Interviewer: The starting design is a 78-residue minibinder against an RNA polymerase sigma-70 region 2 domain-containing protein from an unclassified Amycolatopsis.

The target sequence is: MSSSVLTATGRERAEPSLAAFEHFVRIHHVTVFRLTVCLLGDRVAAEEVTEQVFVELSRRHDREPSTATLLLGSVERCLDRAAPTPLLKALRRIEGADRTGWLLHDVLRFPTARVAELLTQSEPESLTRLHRTRLALSSRLAP

The starting binder is: MSEDDIDFIRMLVRLLFSALRELQRLRAAGTLTPGSRAEILEKMKREHPDFFRRPPREFAENVAWQHRNADAILDELS

Predicted complex (target, then binder):
């Protein structure tokens, strides 16, 4: 059995876990970047955090990377890095799935069905979390 | 994943953002065309020959996707 065919095909075909992760980067890198740029206000920093988040996930040896974990982790990393504005301070105190859904929907204008898909939620759950986050932000940011 | 695989992912992300910066430049100059995705891909290969020895399976599709969605993506940067 000749290994030359597998080697030629294997060179173009990444190993299953690498190929899956390469695809994962493809479908999510812009969404992660949009979240990071809106939180950091600095494109260079946003690109750095985006790279770091994907690299961090690739190191964790998870059997399948979770889109929700990626997005929640991206927001958390940005909040850890960003200078603390009143909005960012308020977001730090809000549960990760709640604040991430709010950013996707109210800031980035993703439809609720898309938010639910990205965060592995039902659409009613996404709406409940969104409403709760709006109230929490209004309360924390009220003059 | 091995350390080599992780380095490949790191560089993949960096190059996707380099491609996005080229899209932004071309759009700002008013010179973004259907052929720009091939131009961007060739520029990435020229500038990073070591990375493309292990060709990424979906990099060209990523650049094409960025190009198709350039207005939506780049408007978020302004």
């Amino acid at each position: 059995m000749s290994s030359s065919v597998l080697t030629a095909t294997g060179r173009e075909r990444a190993e299953p876990s690498l190929a899956a992760f390469e695809h994962f980067v493809r479908i999510h890198h812009v969404t992660v970047f949009r979240l990071t740029v809106c939180l950091l206000g600095d494109r260079v920093a946003a690109e750095e955090v985006t790279e770091q988040v994907f690299v961090e996930l690739s190191r964790r040896h998870d059997r399948e990377p979770s889109t929700a974990t990626l997005l929640l982790g991206s927001v958390e990393r940005c909040l850890d890095r960003a200078a603390p504005t009143p909005l960012l301070k308020a977001l730090r105190r809000i549960e990760g799935a709640d604040r991430t859904g709010w950013l996707l929907h109210d800031v980035l204008r993703f439809p609720t069905a898309r938010v639910a898909e990205l965060l592995t939620q039902s659409e009613p759950e996404s709406l409940t979390r969104l409403h709760r986050t709006r109230l929490a932000l209004s309360s924390r940011l009220a003059p | 994943m091995s350390e080599d695989d992780i380095d490949f992912i790191r560089m993949l992300v960096r190059l996707l953002f380099s491609a996005l910066r080229e899209l932004q430049r071309l759009r700002a100059a008013g010179t973004l065309t259907p052929g720009s995705r091939a131009e961007i891909l060739e520029k990435m290969k020229r500038e990073h020959p070591d990375f493309f020895r292990r060709p990424p399976r979906e990099f060209a599709e990523n650049v094409a996707w960025q190009h198709r969605n350039a207005d939506a993506i780049l408007d978020e940067l302004s």

How does it sit?

Designer: Every structure and outcome here comes from prediction, and none from a binding measurement. The binder lays its first helix along a helical face of the target. Binder I9, L12, V13 and F17 cover a largely nonpolar strip that includes target L18, F21, V25, F54 and F33. Alongside, binder R10 and R14 form salt bridges with target E51, and binder R21 with target E47. The binder's fourth helix and a preceding loop cover target R26, H29, V30 and R34.

Interviewer: What does the mutation F17W do in the first candidate?

Designer: Predicted binding is essentially unchanged. Binder F17, in the first helix, rests against target F33, E47 and T50. Tryptophan keeps F33 and E47, hydrogen bonds to the latter, and trades T50 for R43 and A46. The larger ring seems to fit without offering a net gain, so the starting design remains the baseline.

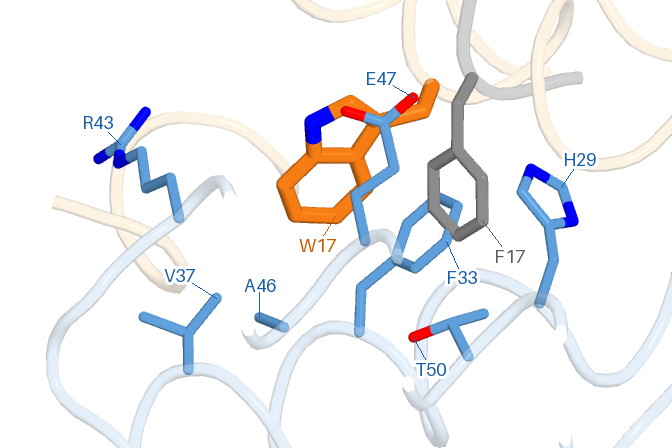
F17W near target F33, R43, A46, E47 and T50, with the old side chain gray, the new one orange and target residues blue. Only one of the repeated predictions is pictured each time, with dashes for its possible hydrogen bonds; the text follows the consensus of the predictions, so the two can differ.

Interviewer: How about I6V, near the start of that helix?

Designer: The modelled interaction is about as strong as before. Binder I6 leans on target R59, and the shorter valine touches both S58 and R59. Either branched side chain appears adequate here, and the baseline keeps isoleucine.

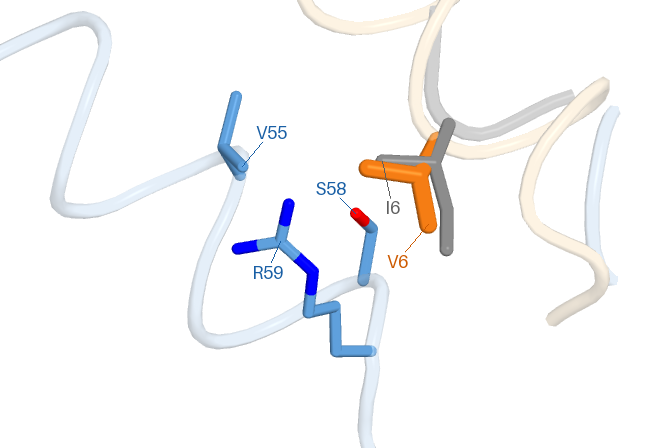
I6V beside target V55, S58 and R59.

Interviewer: And L12I?

Designer: Predicted affinity holds steady. Binder L12 contacts target E22 and V25, while isoleucine, which branches closer to the backbone, reaches only E22. Neighbouring binder V13 picks up V25, which may make up the difference. The mutation is not retained.

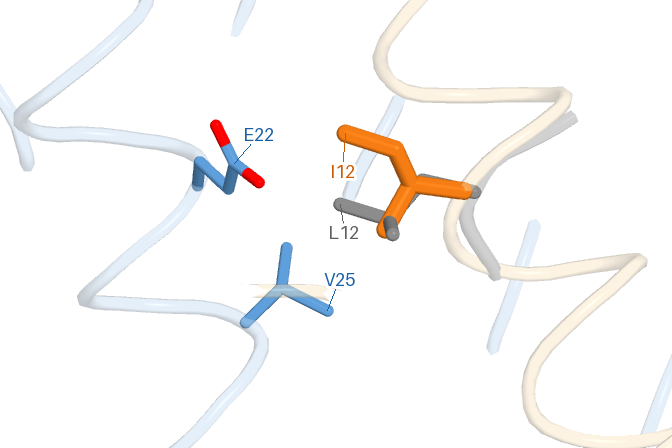
L12I with target E22 and V25.

Interviewer: What happens with F17L+L20I?

Designer: This candidate is predicted to bind better. Binder L17 meets the same target residues as the phenylalanine: F33, E47 and T50. A turn further along, binder L20 has no lasting contact, whereas isoleucine grazes target H29, V30, F33 and R43. Binder V13 also gains target V25. The two aliphatic side chains may fit more comfortably around F33, though neither can be credited separately. Both enter the baseline.

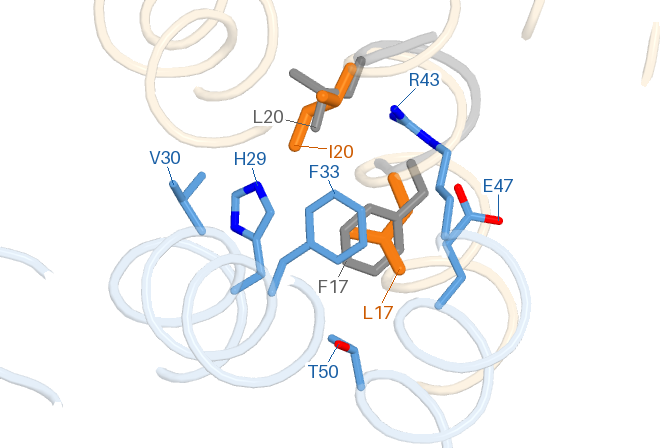
F17L+L20I among target H29, V30, F33, R43, E47 and T50.

Interviewer: Over on the fourth helix, what does E76Q do?

Designer: It leaves predicted binding about where it is. Binder E76 lies against target R34 and forms a salt bridge with it. Glutamine keeps the packing and gives up the charge pairing, which suggests that this bridge contributes little. The baseline stays as it is.

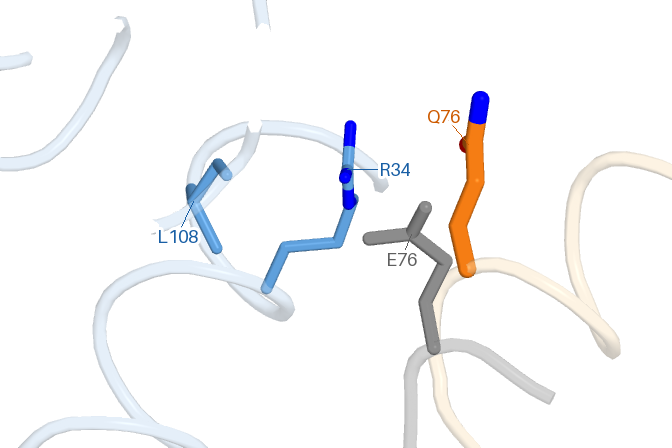
E76Q with target R34 and L108.

Interviewer: How does L16E+Q66Y fare?

Designer: The modelled interaction gets weaker. Both binder positions face target H29: L16 packs against it from the first helix, and Q66 hydrogen bonds to it from the fourth. Glutamate still packs there and adds a hydrogen bond, and tyrosine also bonds to H29. Meanwhile, binder E58 sits against the like-charged target E22. Partly burying a carboxylate or accommodating a bulky ring could cost more than the added bond returns, but the pair doesn't separate these possibilities. Neither mutation is kept.

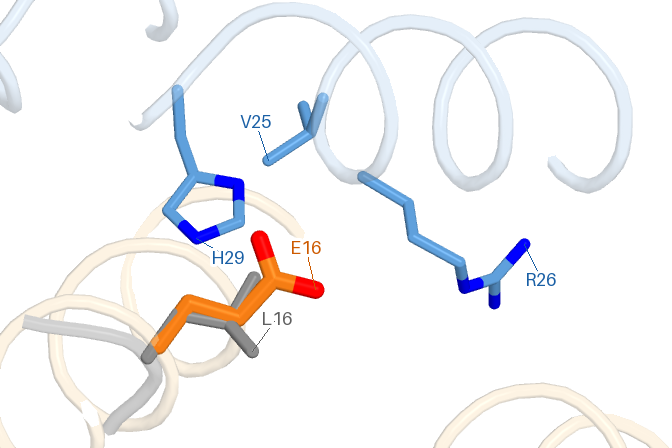
L16E near target V25, R26 and H29.

Interviewer: What about Q24E?

Designer: Predicted affinity rises. Binder Q24, further along the first helix, hydrogen bonds to target R43. Glutamate has nearly the same shape and turns that contact into a salt bridge. Binder R21 also no longer sits close to R43, easing an encounter between positive charges. Matching the arginine's charge is the likely benefit, and E24 joins the baseline.

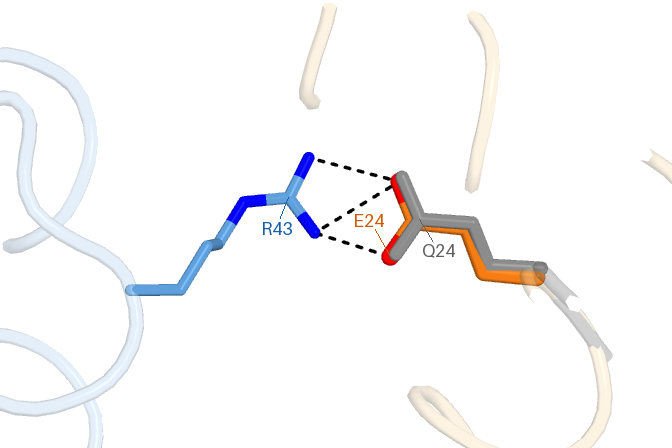
Q24E next to target R43.

Interviewer: What comes of E58Q, in the binder's loop?

Designer: It is predicted to destabilize the complex. In the baseline, binder E58 lies near target E22, so removing its charge might look helpful. Glutamine does settle against E22, but binder L77 loses target V37, well away from the mutation. The local contacts don't explain the result. E58 pairs with target R26 in the starting design, so its charge may still be useful in this region. It stays glutamate.

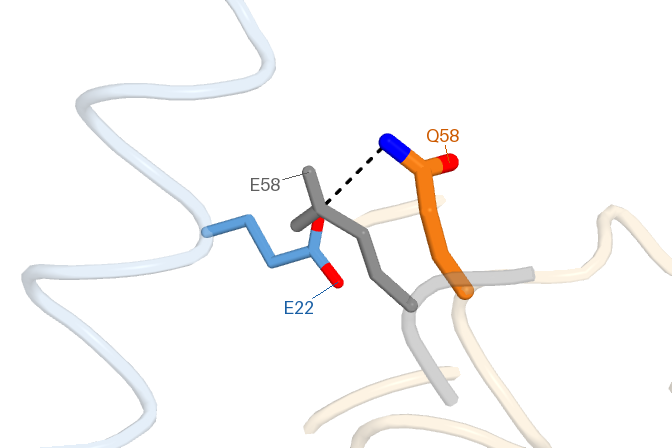
E58Q near target E22, with the old binder laid onto the new pose.

Interviewer: And the candidate with E24K+E61Q?

Designer: Predicted binding is reduced. Binder E24 pairs with target R43, and binder E61, on the fourth helix, pairs with target R26. Both salt bridges disappear, and neither replacement finds a consistent partner. Binder R21 is also back near R43. The loss fits a preference for acids opposite these arginines, although each mutation's share is unknown. The baseline keeps both glutamates.

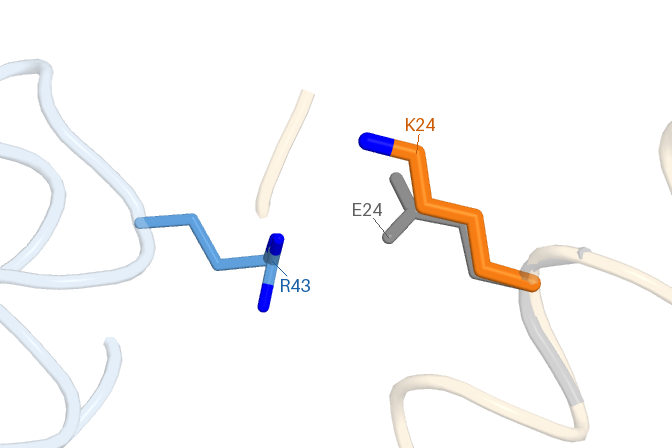
E24K with target R43.

Interviewer: What is the outcome for R68D+E76L?

Designer: This one is predicted to bind worse, and it is set aside. Binder position 68, in the fourth helix, has no regular target contact as either arginine or aspartate. Binder L76 still touches target R34 but cannot form the salt bridge. Since E76Q loses that bridge with little effect, its absence is probably not the whole explanation. Leucine may suit a charged neighbour poorly, or aspartate may unsettle the binder's helix.

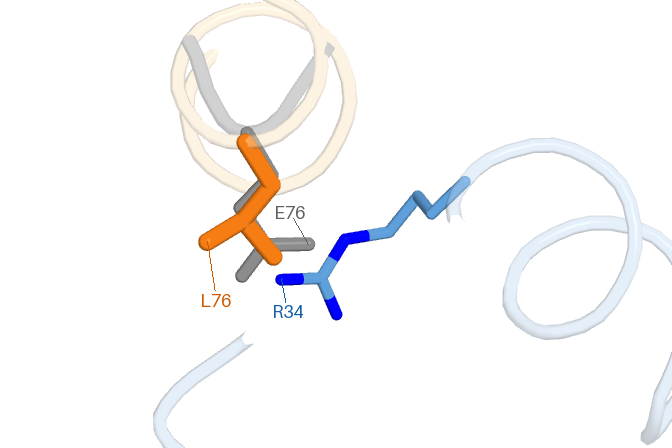
E76L beside target R34.

Interviewer: How does the complex respond to E58I+W65D?

Designer: Predicted affinity falls. Binder E58 moves from near target E22 to, as isoleucine, only brushing A19. Binder W65 covers target V30, while aspartate there makes no sustained contact. The whole binder shifts: its V13 leaves target V25, its N62 leaves R26, and its Q66 loses the hydrogen bond to H29. Replacing a large ring on a nonpolar patch with a small acid plausibly loosens the fourth helix, though the loop mutation may contribute too. Both are dropped.

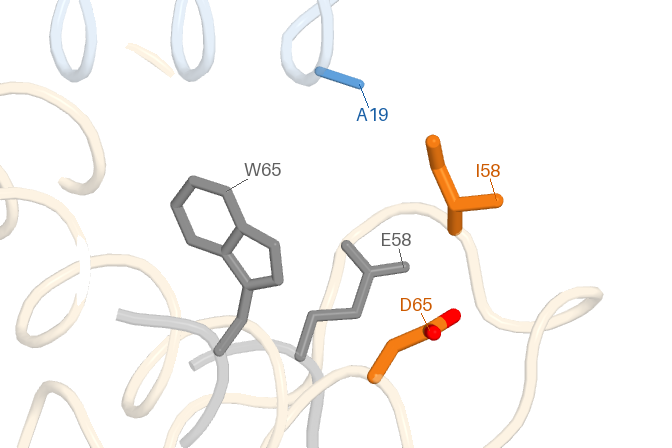
E58I+W65D with target A19, showing the old binder laid onto the new pose.

Interviewer: What does V13I+E61D give?

Designer: A weaker modelled interaction. Binder I13 touches the same target residues as valine, namely V25, T50, E51 and F54, and binder D61 preserves the salt bridge to target R26. The contacts therefore offer no explanation. An extra carbon could crowd position 13, or the shorter acid could pair less comfortably and favor the helix less. The baseline is unchanged.

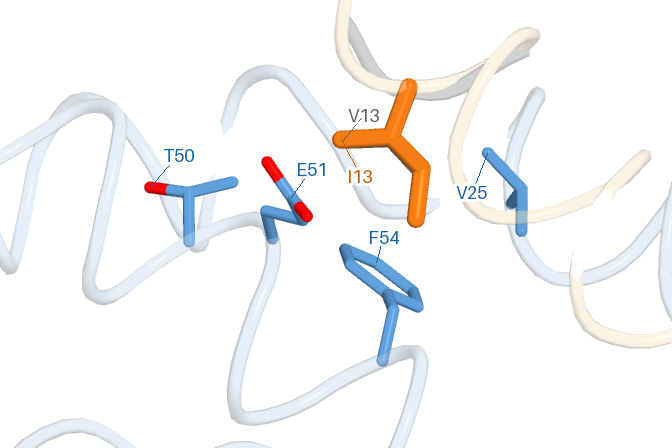
V13I among target V25, T50, E51 and F54.

Interviewer: What about D71Q?

Designer: The candidate is predicted to bind far worse. Binder position 71, in the fourth helix, has no stable target contact before or after. Yet binder W65 moves from target V30 to R26, binder Q66 loses its hydrogen bond to H29, and binder V13 loses V25. The effect appears indirect: aspartate may help hold the binder in a shape that presents those side chains. D71 stays.

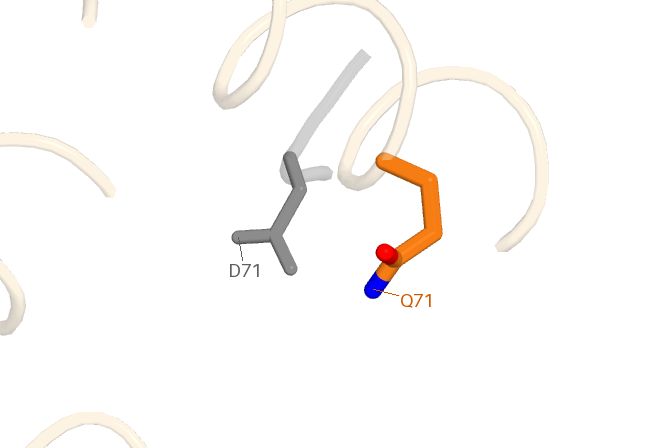
D71Q, with the old binder laid onto the new pose and no target residue close enough to draw.

Interviewer: How does L17F+Q66M turn out?

Designer: Predicted binding is reduced, so neither mutation carries forward. The restored binder F17 meets target F33, E47 and T50, just as leucine does, but binder V13 loses V25 and T50, and binder I20 loses F33. Binder M66 only skims target H29, where glutamine makes a hydrogen bond. The ring may keep its neighbours from settling, and the missing bond may matter as well.

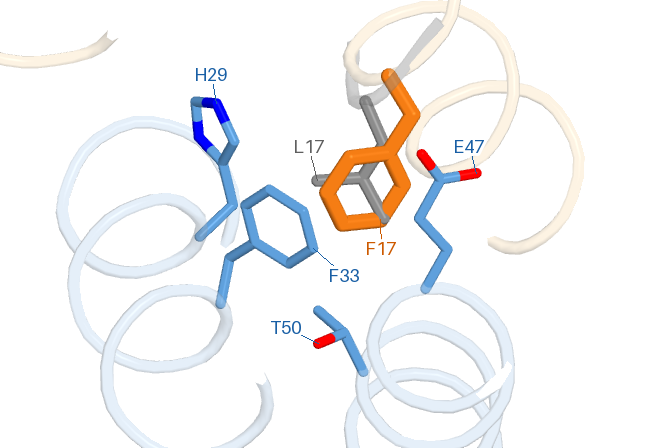
L17F with target H29, F33, E47 and T50.

Interviewer: What does F8R do?

Designer: It is predicted to stabilize the complex. Binder F8, early in the first helix, packs against target L18 and E22, whereas arginine makes only glancing contact with E22. Around it, binder I9 and P56 gain contact with E22, and binder M1 forms a backbone hydrogen bond to target H61. Removing the ring may let these neighbours settle. Positive charge near E22 could also help, though no salt bridge appears. R8 enters the baseline.

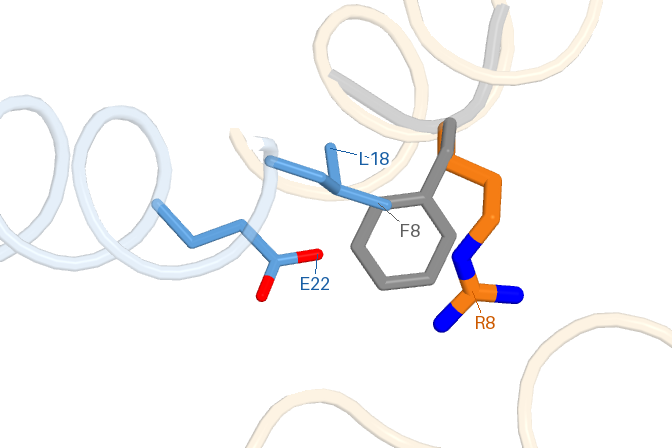
F8R near target L18 and E22.

Interviewer: And I9L, next door?

Designer: Predicted affinity hardly moves. Binder I9 contacts target L18, F21 and E22. Leucine keeps these and adds V25, while binder M1 loses its hydrogen bond to target H61. The gain and loss may offset each other, and isoleucine remains.

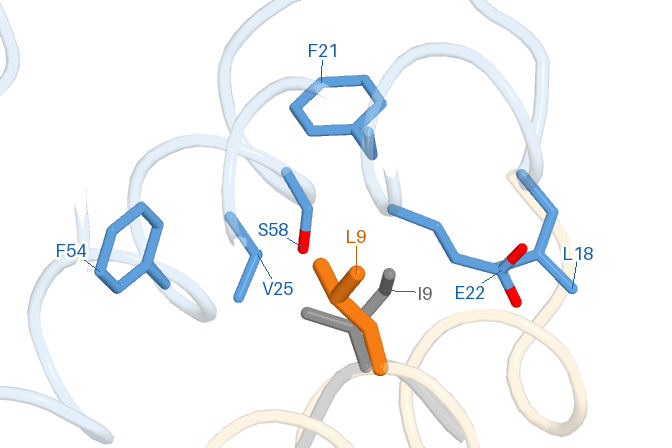
I9L among target L18, F21, E22, V25, F54 and S58.

Interviewer: Which design comes out best overall?

Designer: The one carrying F8R+F17L+L20I+Q24E. It is predicted to bind far better than the starting design, and its interface is modelled with confidence.

Its sequence is: MSEDDIDRIRMLVRLLLSAIRELERLRAAGTLTPGSRAEILEKMKREHPDFFRRPPREFAENVAWQHRNADAILDELS

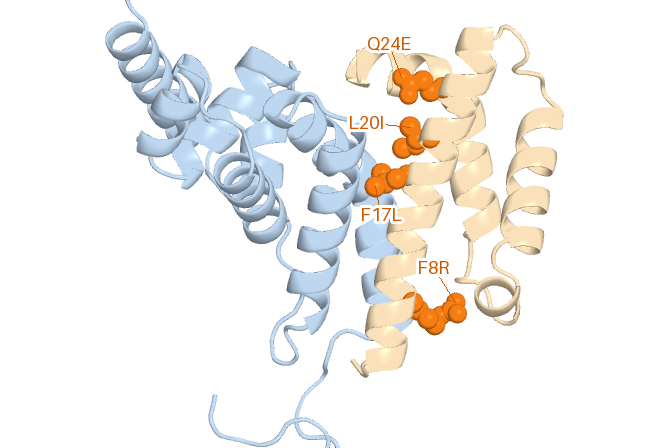
The final complex, with the target pale blue, the binder pale orange and side chains that differ from the start as orange spheres.

Interviewer: So what does this target want from a binder?

Designer: The predictions favor aliphatic side chains along the first helix, with binder I9, L12, V13, L17 and I20 covering the strip from target L18 to F33. Positions 6, 9 and 12 tolerate close substitutes, and leucine at 17 with isoleucine at 20 is the preferred pairing. At position 8, arginine is favored over phenylalanine.

Around that strip, they favor complementary charges, most clearly binder E24 opposite target R43. The best design also keeps binder arginines facing target E47 and E51, and binder E58 facing target R26, while the charge on binder E76 seems dispensable.

On the fourth helix, they favor keeping binder W65 over target V30, Q66 at target H29, and E61, though these are only altered in pairs. The mutations to avoid include neutralizing binder E58 and turning binder D71 into glutamine, and probably putting an acid at 16 or 65 or a positive charge at 24. D71 is a reminder that a residue can matter to predicted binding without touching the target.